The target is the serine/threonine-protein kinase RsbW from the Rhizobium/Agrobacterium group, possibly a single domain of it.

Target sequence: MRGDAAATVSVANDLEELERVNAMLSEFADQSGVSDGVRTAFLLVTEELLANTIRYGYDGGVQDTIEVTAEVKDGRPQLTLADGAKFYDITQPPRQPDEDVSLEDMEIGGLGLFLVHEYAEAISQTVEGGRNVTRITLKDLAE

Starting nanobody, numbered sequentially rather than by an antibody scheme: EVQLVESGGGLVQAGGSLRLSCVASGISFSLHVMAWYRQPPGNERDWVATIIVDKTYYADSVKGRFTVSRDNAKNTLYLQMNSLEPEDTATYYCWDYVYRIWGQGTLVTVSS

Computed backbone of the complex, before any changes:
Amino acid sequence: MRGDAAATVSVANDLEELERVNAMLSEFADQSGVSDGVRTAFLLVTEELLANTIRYGYDGGVQDTIEVTAEVKDGRPQLTLADGAKFYDITQPPRQPDEDVSLEDMEIGGLGLFLVHEYAEAISQTVEGGRNVTRITLKDLAE
Amino acid sequence: EVQLVESGGGLVQAGGSLRLSCVASGISFSLHVMAWYRQPPGNERDWVATIIVDKTYYADSVKGRFTVSRDNAKNTLYLQMNSLEPEDTATYYCWDYVYRIWGQGTLVTVSS
Repeated sequence: MRGDAAATVSVANDLEELERVNAMLSEFADQSGVSDGVRTAFLLVTEELLANTIRYGYDGGVQDTIEVTAEVKDGRPQLTLADGAKFYDITQPPRQPDEDVSLEDMEIGGLGLFLVHEYAEAISQTVEGGRNVTRITLKDLAE
Repeated sequence: EVQLVESGGGLVQAGGSLRLSCVASGISFSLHVMAWYRQPPGNERDWVATIIVDKTYYADSVKGRFTVSRDNAKNTLYLQMNSLEPEDTATYYCWDYVYRIWGQGTLVTVSS
């Protein structure tokens, strides 16, 4: 069925929560009928953004709930993250992958925001009600 | 369930060429971030090349000699290796960033 679709999950600021987010995104991609390329974009962009936020956005011991929303709106795949982390500007040009990339650098978040920019058509960040809101329009990858 | 299987390794003389393949089974890896690594005998695994969407990146030691590419319809990642040197001797592995899985590796031996 063509039309708008959305799914939301709220998770703790803990890397172990990535499994729950990935499960939601996979189910959303199945139900919404997006292409394999768009499915890949949802999974990779969300994982990199969450990993970045969790690793760098909180002082030790600080607890938060992060909202992740995946949606297709007017045929456009969109991702929204809302969190109480310290603001981190992700719109700046990313570093390219280092030529001496180790196995540890290829783990979660290892490619950093470079990967996010390769899959995103548009990125905006705002602060709404004291929370960071990051909105990503994903590239419409046909494959 | 998802597996990566490398092939195309073997013995080759210095200056020669080989093409490695990495075939995914069990699921599509269309447009996944994929990489090649290599592990020389007695050494740690080193990065060789990465493909992200349609862009490719290479370690300095292989730039101009190696080319990574993929055929999404065949679920296959390739590494074309030209002008091989004895220092390229290693077991070559492919890596899928989405599934966080390695292939089993294919041995390349470059003789003088």

All structures here are computed, and every statement about binding comes from a prediction of the interface, not from a measurement.

The first design carries L31F/R100K. In the starting nanobody, the initial reference, L31 of CDR1 rests on target L141 and makes a backbone hydrogen bond to target Y119, while R100 of CDR3 forms a salt bridge with target E47 and touches I108. Predicted binding is far stronger, and this becomes the reference. F31 keeps the old contacts and also reaches target G37 and E143, and K100 preserves the salt bridge. The larger ring probably fills space that leucine leaves empty, though either mutation could contribute.

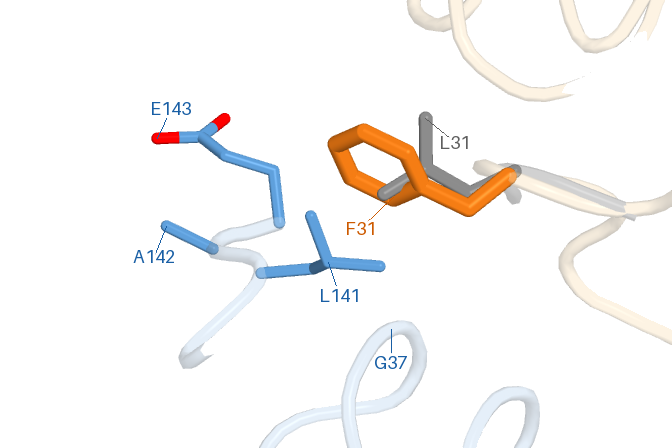
L31F beside target G37, L141, A142 and E143, with the old side chain gray, the new one orange and target residues blue. These views use one predicted model apiece and draw its polar contacts as dashes; a bond that most other predictions lack is treated as absent in the text.

T50F/V53F alters CDR2, where T50 grazes target M106 and V53 lies against Y119. The design ranks about the same, so the reference stays. F50 meets target P97, M106 and L111, and F53 spreads over E118, Y119 and L141. Meanwhile binder K55 stops packing on target E118, and binder S28 loses a hydrogen bond to target D36, losses that may offset the added contact.

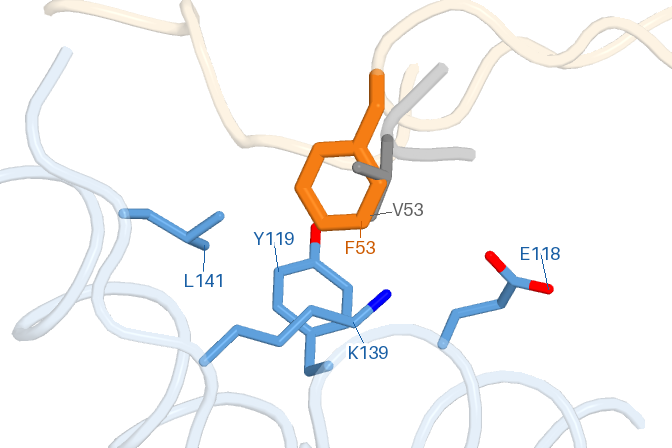
V53F with target E118, Y119, K139 and L141.

In V53L/Y97K, the valine on target Y119 is lengthened, and CDR3 gives up a tyrosine that packs against target L44, M106 and L115 and hydrogen-bonds to E48. This design is predicted to bind more tightly and becomes the reference. L53 stays on Y119. K97 lies along target L44 and L111, forms salt bridges with E47 and E48, and hydrogen-bonds to the backbone of M106 and G109. Lysine plausibly suits this site because its hydrocarbon stem can cross the leucines while its amine finds oxygen partners.

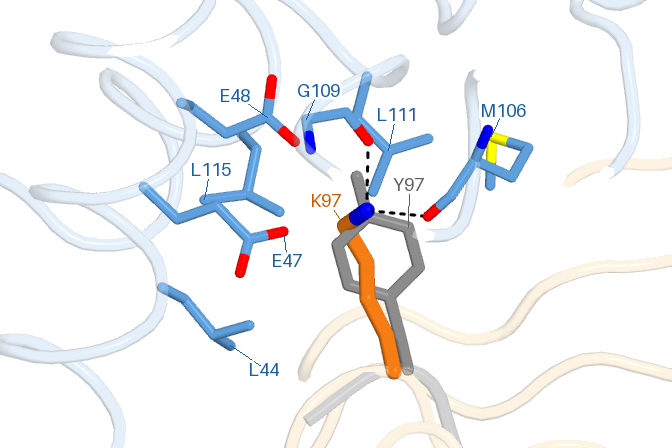
Y97K with target L44, E47, E48, M106, G109, L111 and L115.

S30Y/H32P/V33R rewrites part of CDR1. S30 only brushes target E143, H32 sits on T40, and V33 contacts L111 and Y119. By the model, the design is far less likely to bind, and it is set aside. No reliable pose emerges, so contacts cannot explain the result. Proline might distort the loop, or arginine might crowd the nonpolar site that valine occupies.

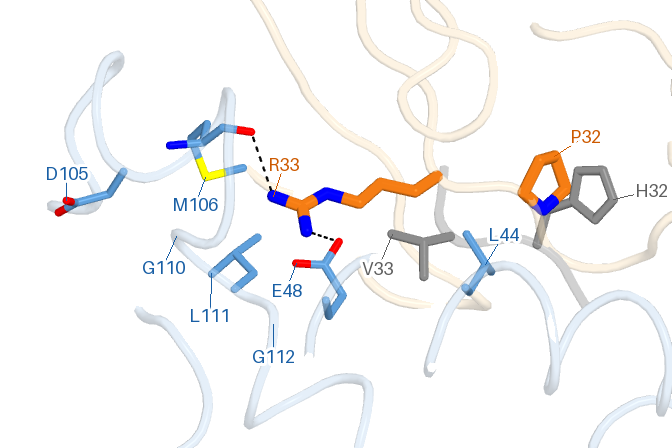
V33R and H32P with target L44, E48, D105, M106, G110, L111 and G112.

S28N/Y57H/V98L involves all three CDRs. S28 lightly touches target D36 and E143, Y57 packs against Q96, P97 and F114, and V98 against L44. The design ranks better and takes over as the reference. N28 remains peripheral, H57 keeps the tyrosine's partners, and L98 now reaches target L43 as well as L44. Fuller coverage of these helical leucines is a likely reason, though it is not tested alone. The gain comes even as binder K97 loses its salt bridge to target E48.

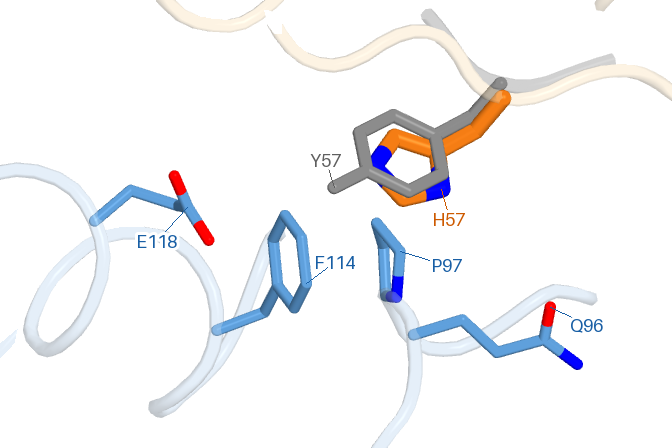
Y57H with target Q96, P97, F114 and E118.

L53M/L98D replaces the leucine on target Y119 and the leucine on target L43 and L44. Predicted binding is much weaker, and the reference stands. M53 adds a contact with target L141, but D98 retains only L44, and binder K100 slips off target I108. The aspartate is the more likely cause, since it brings a charge, costly to strip of water, against a hydrophobic surface.

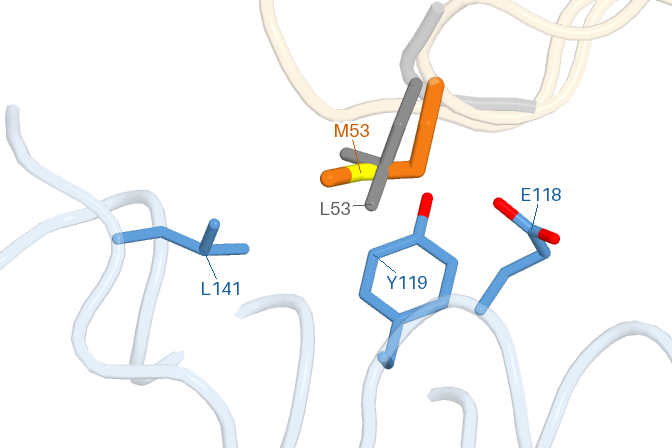
L53M with target E118, Y119 and L141.

With F31L/L53K, the binder gives up the ring that spans target G37, L141, A142 and E143, along with the leucine on Y119. The result is expected to be a far weaker binder and is not kept. L31 holds only L141, without the backbone hydrogen bond to Y119. K53 lies on Y119 and L141 but forms no salt bridge. Thinner packing and an unpaired charge may both count against it.

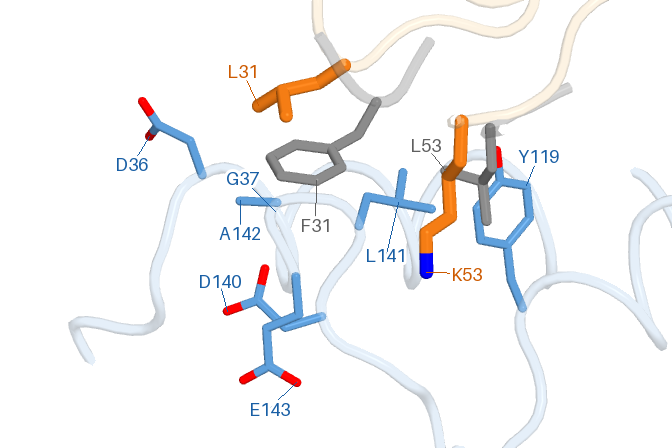
F31L and L53K with target D36, G37, Y119, D140, L141, A142 and E143.

H57Y/L98S restores tyrosine where histidine meets target Q96, P97 and F114, and shortens the residue covering L43 and L44. It ranks far worse, leaving the reference unchanged. Y57 keeps those partners and adds a hydrogen bond to target E118, whereas S98 only skims T40 and L44. Because earlier references accommodate Y57, the lost hydrophobic cover at 98 is the likelier explanation.

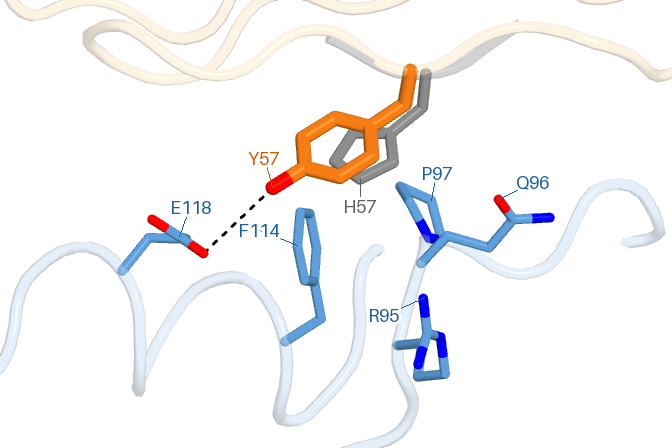
H57Y with target R95, Q96, P97, F114 and E118.

F31Y/V33T introduces hydroxyl groups at two CDR1 positions, on the ring beside target G37 and L141 and in place of the valine against L111 and Y119. The model finds this design far less likely to bind, and it is dropped. Its placement on the target is too uncertain to read contacts from. One possibility is that the hydroxyls give up water without finding new partners.

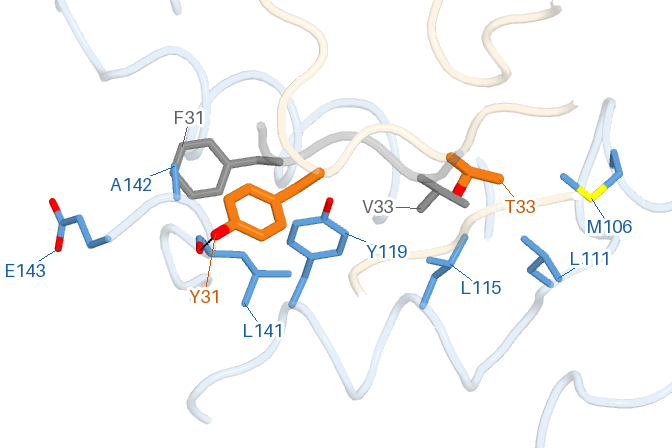
F31Y and V33T with target M106, L111, L115, Y119, L141, A142 and E143.

L53F/K97R enlarges the residue on target Y119 and replaces a lysine that, in the current reference, packs on target L44, L111 and L115 and bonds to the backbone of M106 and G109. The design is predicted to bind more weakly, so the reference holds. F53 adds contacts with target E118 and L141. R97 forms salt bridges with E47 and E48 but loses L115 and the bond to M106. Lysine's compact tip may fit the backbone site better, although F53 could share the blame.

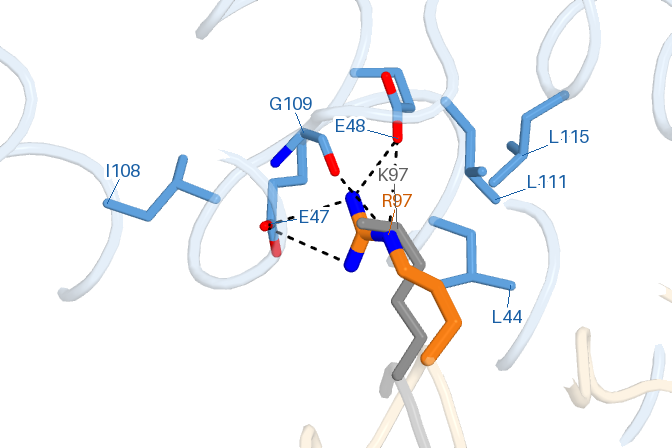
K97R with target L44, E47, E48, I108, G109, L111 and L115.

V33P/L98F/K100F changes the valine on target L111 and Y119, the leucine on L43 and L44, and a lysine that pairs with E47, bonds to the E107 backbone and packs on E107 and I108. It ranks worse and is not carried forward. P33 trades Y119 for L44, and F98 keeps both target leucines and adds T40. F100 touches M106 and E107 but can make neither of lysine's polar bonds, and binder K55 loses its salt bridge to target E118. These lost charge pairs probably outweigh the new packing.

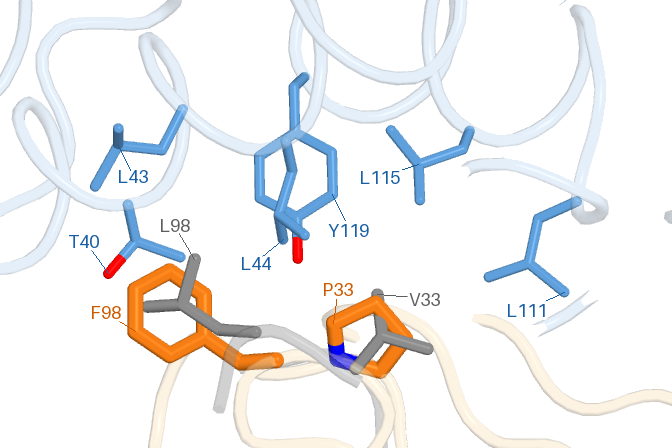
V33P and L98F with target T40, L43, L44, L111, L115 and Y119.

F31L/L53V returns two positions to their starting residues, removing the ring between target G37 and L141 and shortening the side chain on Y119. Predicted binding is weaker, and the reference is retained. L31 keeps most of the ring's contacts but misses G37, while V53 touches Y119 and L141. Binder R45 also leaves target L103. The result fits the idea that phenylalanine fills the space at 31 more completely, without separating the two mutations.

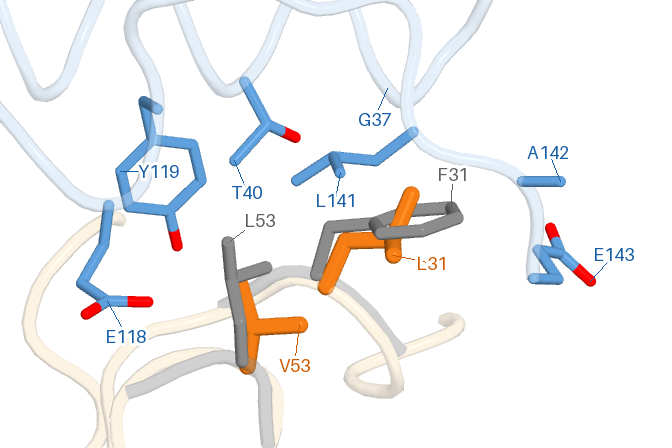
F31L and L53V with target G37, T40, E118, Y119, L141, A142 and E143.

L53F/L98Y substitutes aromatic residues for the leucines on target Y119 and on target L43 and L44. This is expected to be a much weaker binder, and neither mutation is kept. F53 again covers E118, Y119 and L141, while Y98 packs on T40, L43 and L44 and hydrogen-bonds to target R39. The contacts do not explain the drop, though the bulkier rings may fit with some strain.

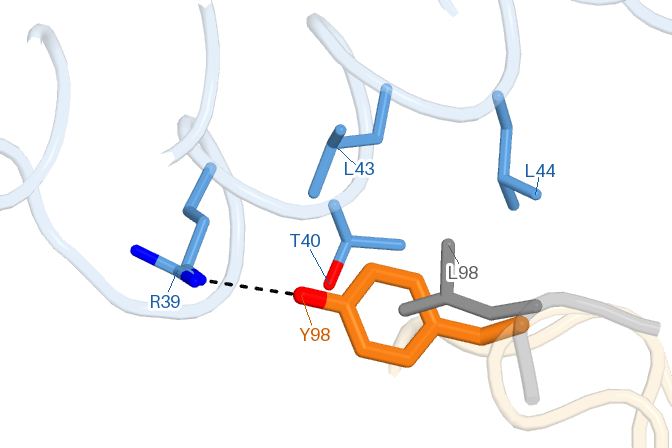
L98Y with target R39, T40, L43 and L44.

In L53V/L98T, the same leucines, facing target Y119 and the L43 and L44 patch, become shorter, beta-branched residues. The design ranks far worse, so the reference remains. V53 still contacts Y119, but T98 makes only glancing contact with target T40, L43 and L44, and binder K100 loses target I108. Threonine is probably too short and polar to cover this patch.

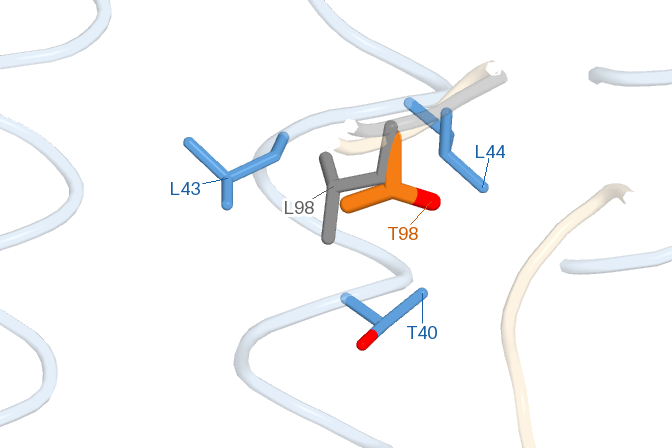
L98T with target T40, L43 and L44.

N28S/H57N/K100R alters the asparagine that grazes target D36, the histidine on Q96, P97 and F114, and the lysine beside E47, E107 and I108. Predicted binding is essentially unchanged, and the reference stays. S28 makes no consistent contact, and N57 keeps only P97. R100 loses I108 but preserves the E47 salt bridge and the E107 backbone bond. This suggests that 28 and 57 are tolerant and that either basic residue serves at 100, which points to F31 as the main source of the first design's gain.

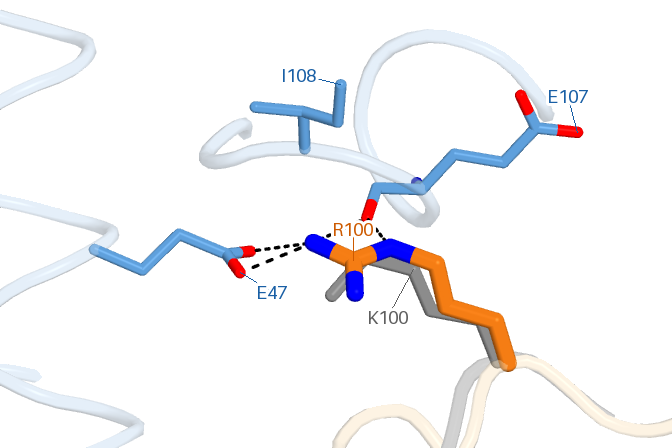
K100R with target E47, E107 and I108.

F31Y/L53V/L98E modifies the ring against target G37 and L141 to E143, the leucine on Y119, and the leucine on L43 and L44. The design is predicted to bind far more weakly and is discarded. Y31 keeps most of phenylalanine's contacts, and V53 stays on Y119. E98 hydrogen-bonds to target T40 but abandons both leucines. As with aspartate, an acid on this hydrophobic patch is the likeliest problem.

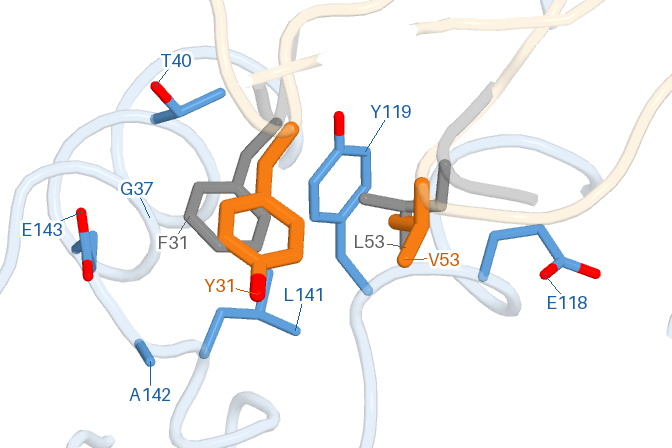
F31Y and L53V with target G37, T40, E118, Y119, L141, A142 and E143.

The best design overall is the reference established by S28N/Y57H/V98L. It carries S28N/L31F/V53L/Y57H/Y97K/V98L/R100K, ranks far better than the start, and has a confidently predicted interface.

Final sequence: EVQLVESGGGLVQAGGSLRLSCVASGINFSFHVMAWYRQPPGNERDWVATIILDKTHYADSVKGRFTVSRDNAKNTLYLQMNSLEPEDTATYYCWDKLYKIWGQGTLVTVSS

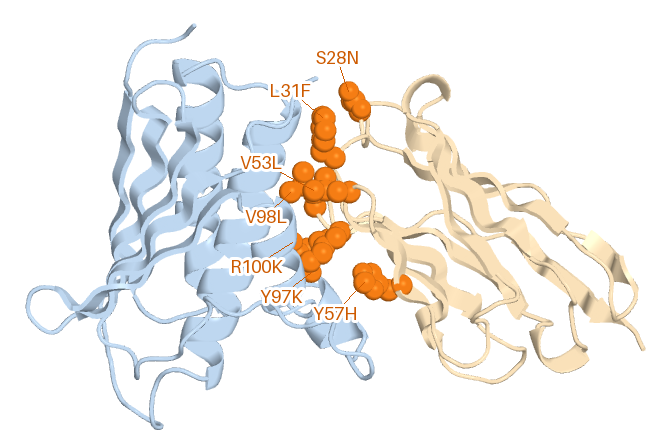
The final complex, with the target pale blue, the binder pale orange and side chains that differ from the start as orange spheres.

For this target, the predictions favor closely fitted hydrophobic residues supported by positive charges, though each preference is inferred from mutations made in combination. Binder position 31 does best with phenylalanine, between target G37 and L141. Position 98 favors leucine over target L43 and L44. Valine at 33 packs against target L111 and Y119, and leucine at 53 is sufficient on Y119. Lysine at 97 combines packing on target leucines with hydrogen bonds to the M106 and G109 backbone. Lysine or arginine at 100 pairs with target E47, and binder K55 pairs with E118. Positions 28 and 57 appear more forgiving.

The predictions argue against acidic or small polar residues at 98, shrinking the ring at 31, and removing the charge at 100. Every design that replaces V33 or carries tyrosine at 31 also ranks worse. Extra bulk at 53 or 98 brings no predicted benefit in these combinations, even when it adds contacts.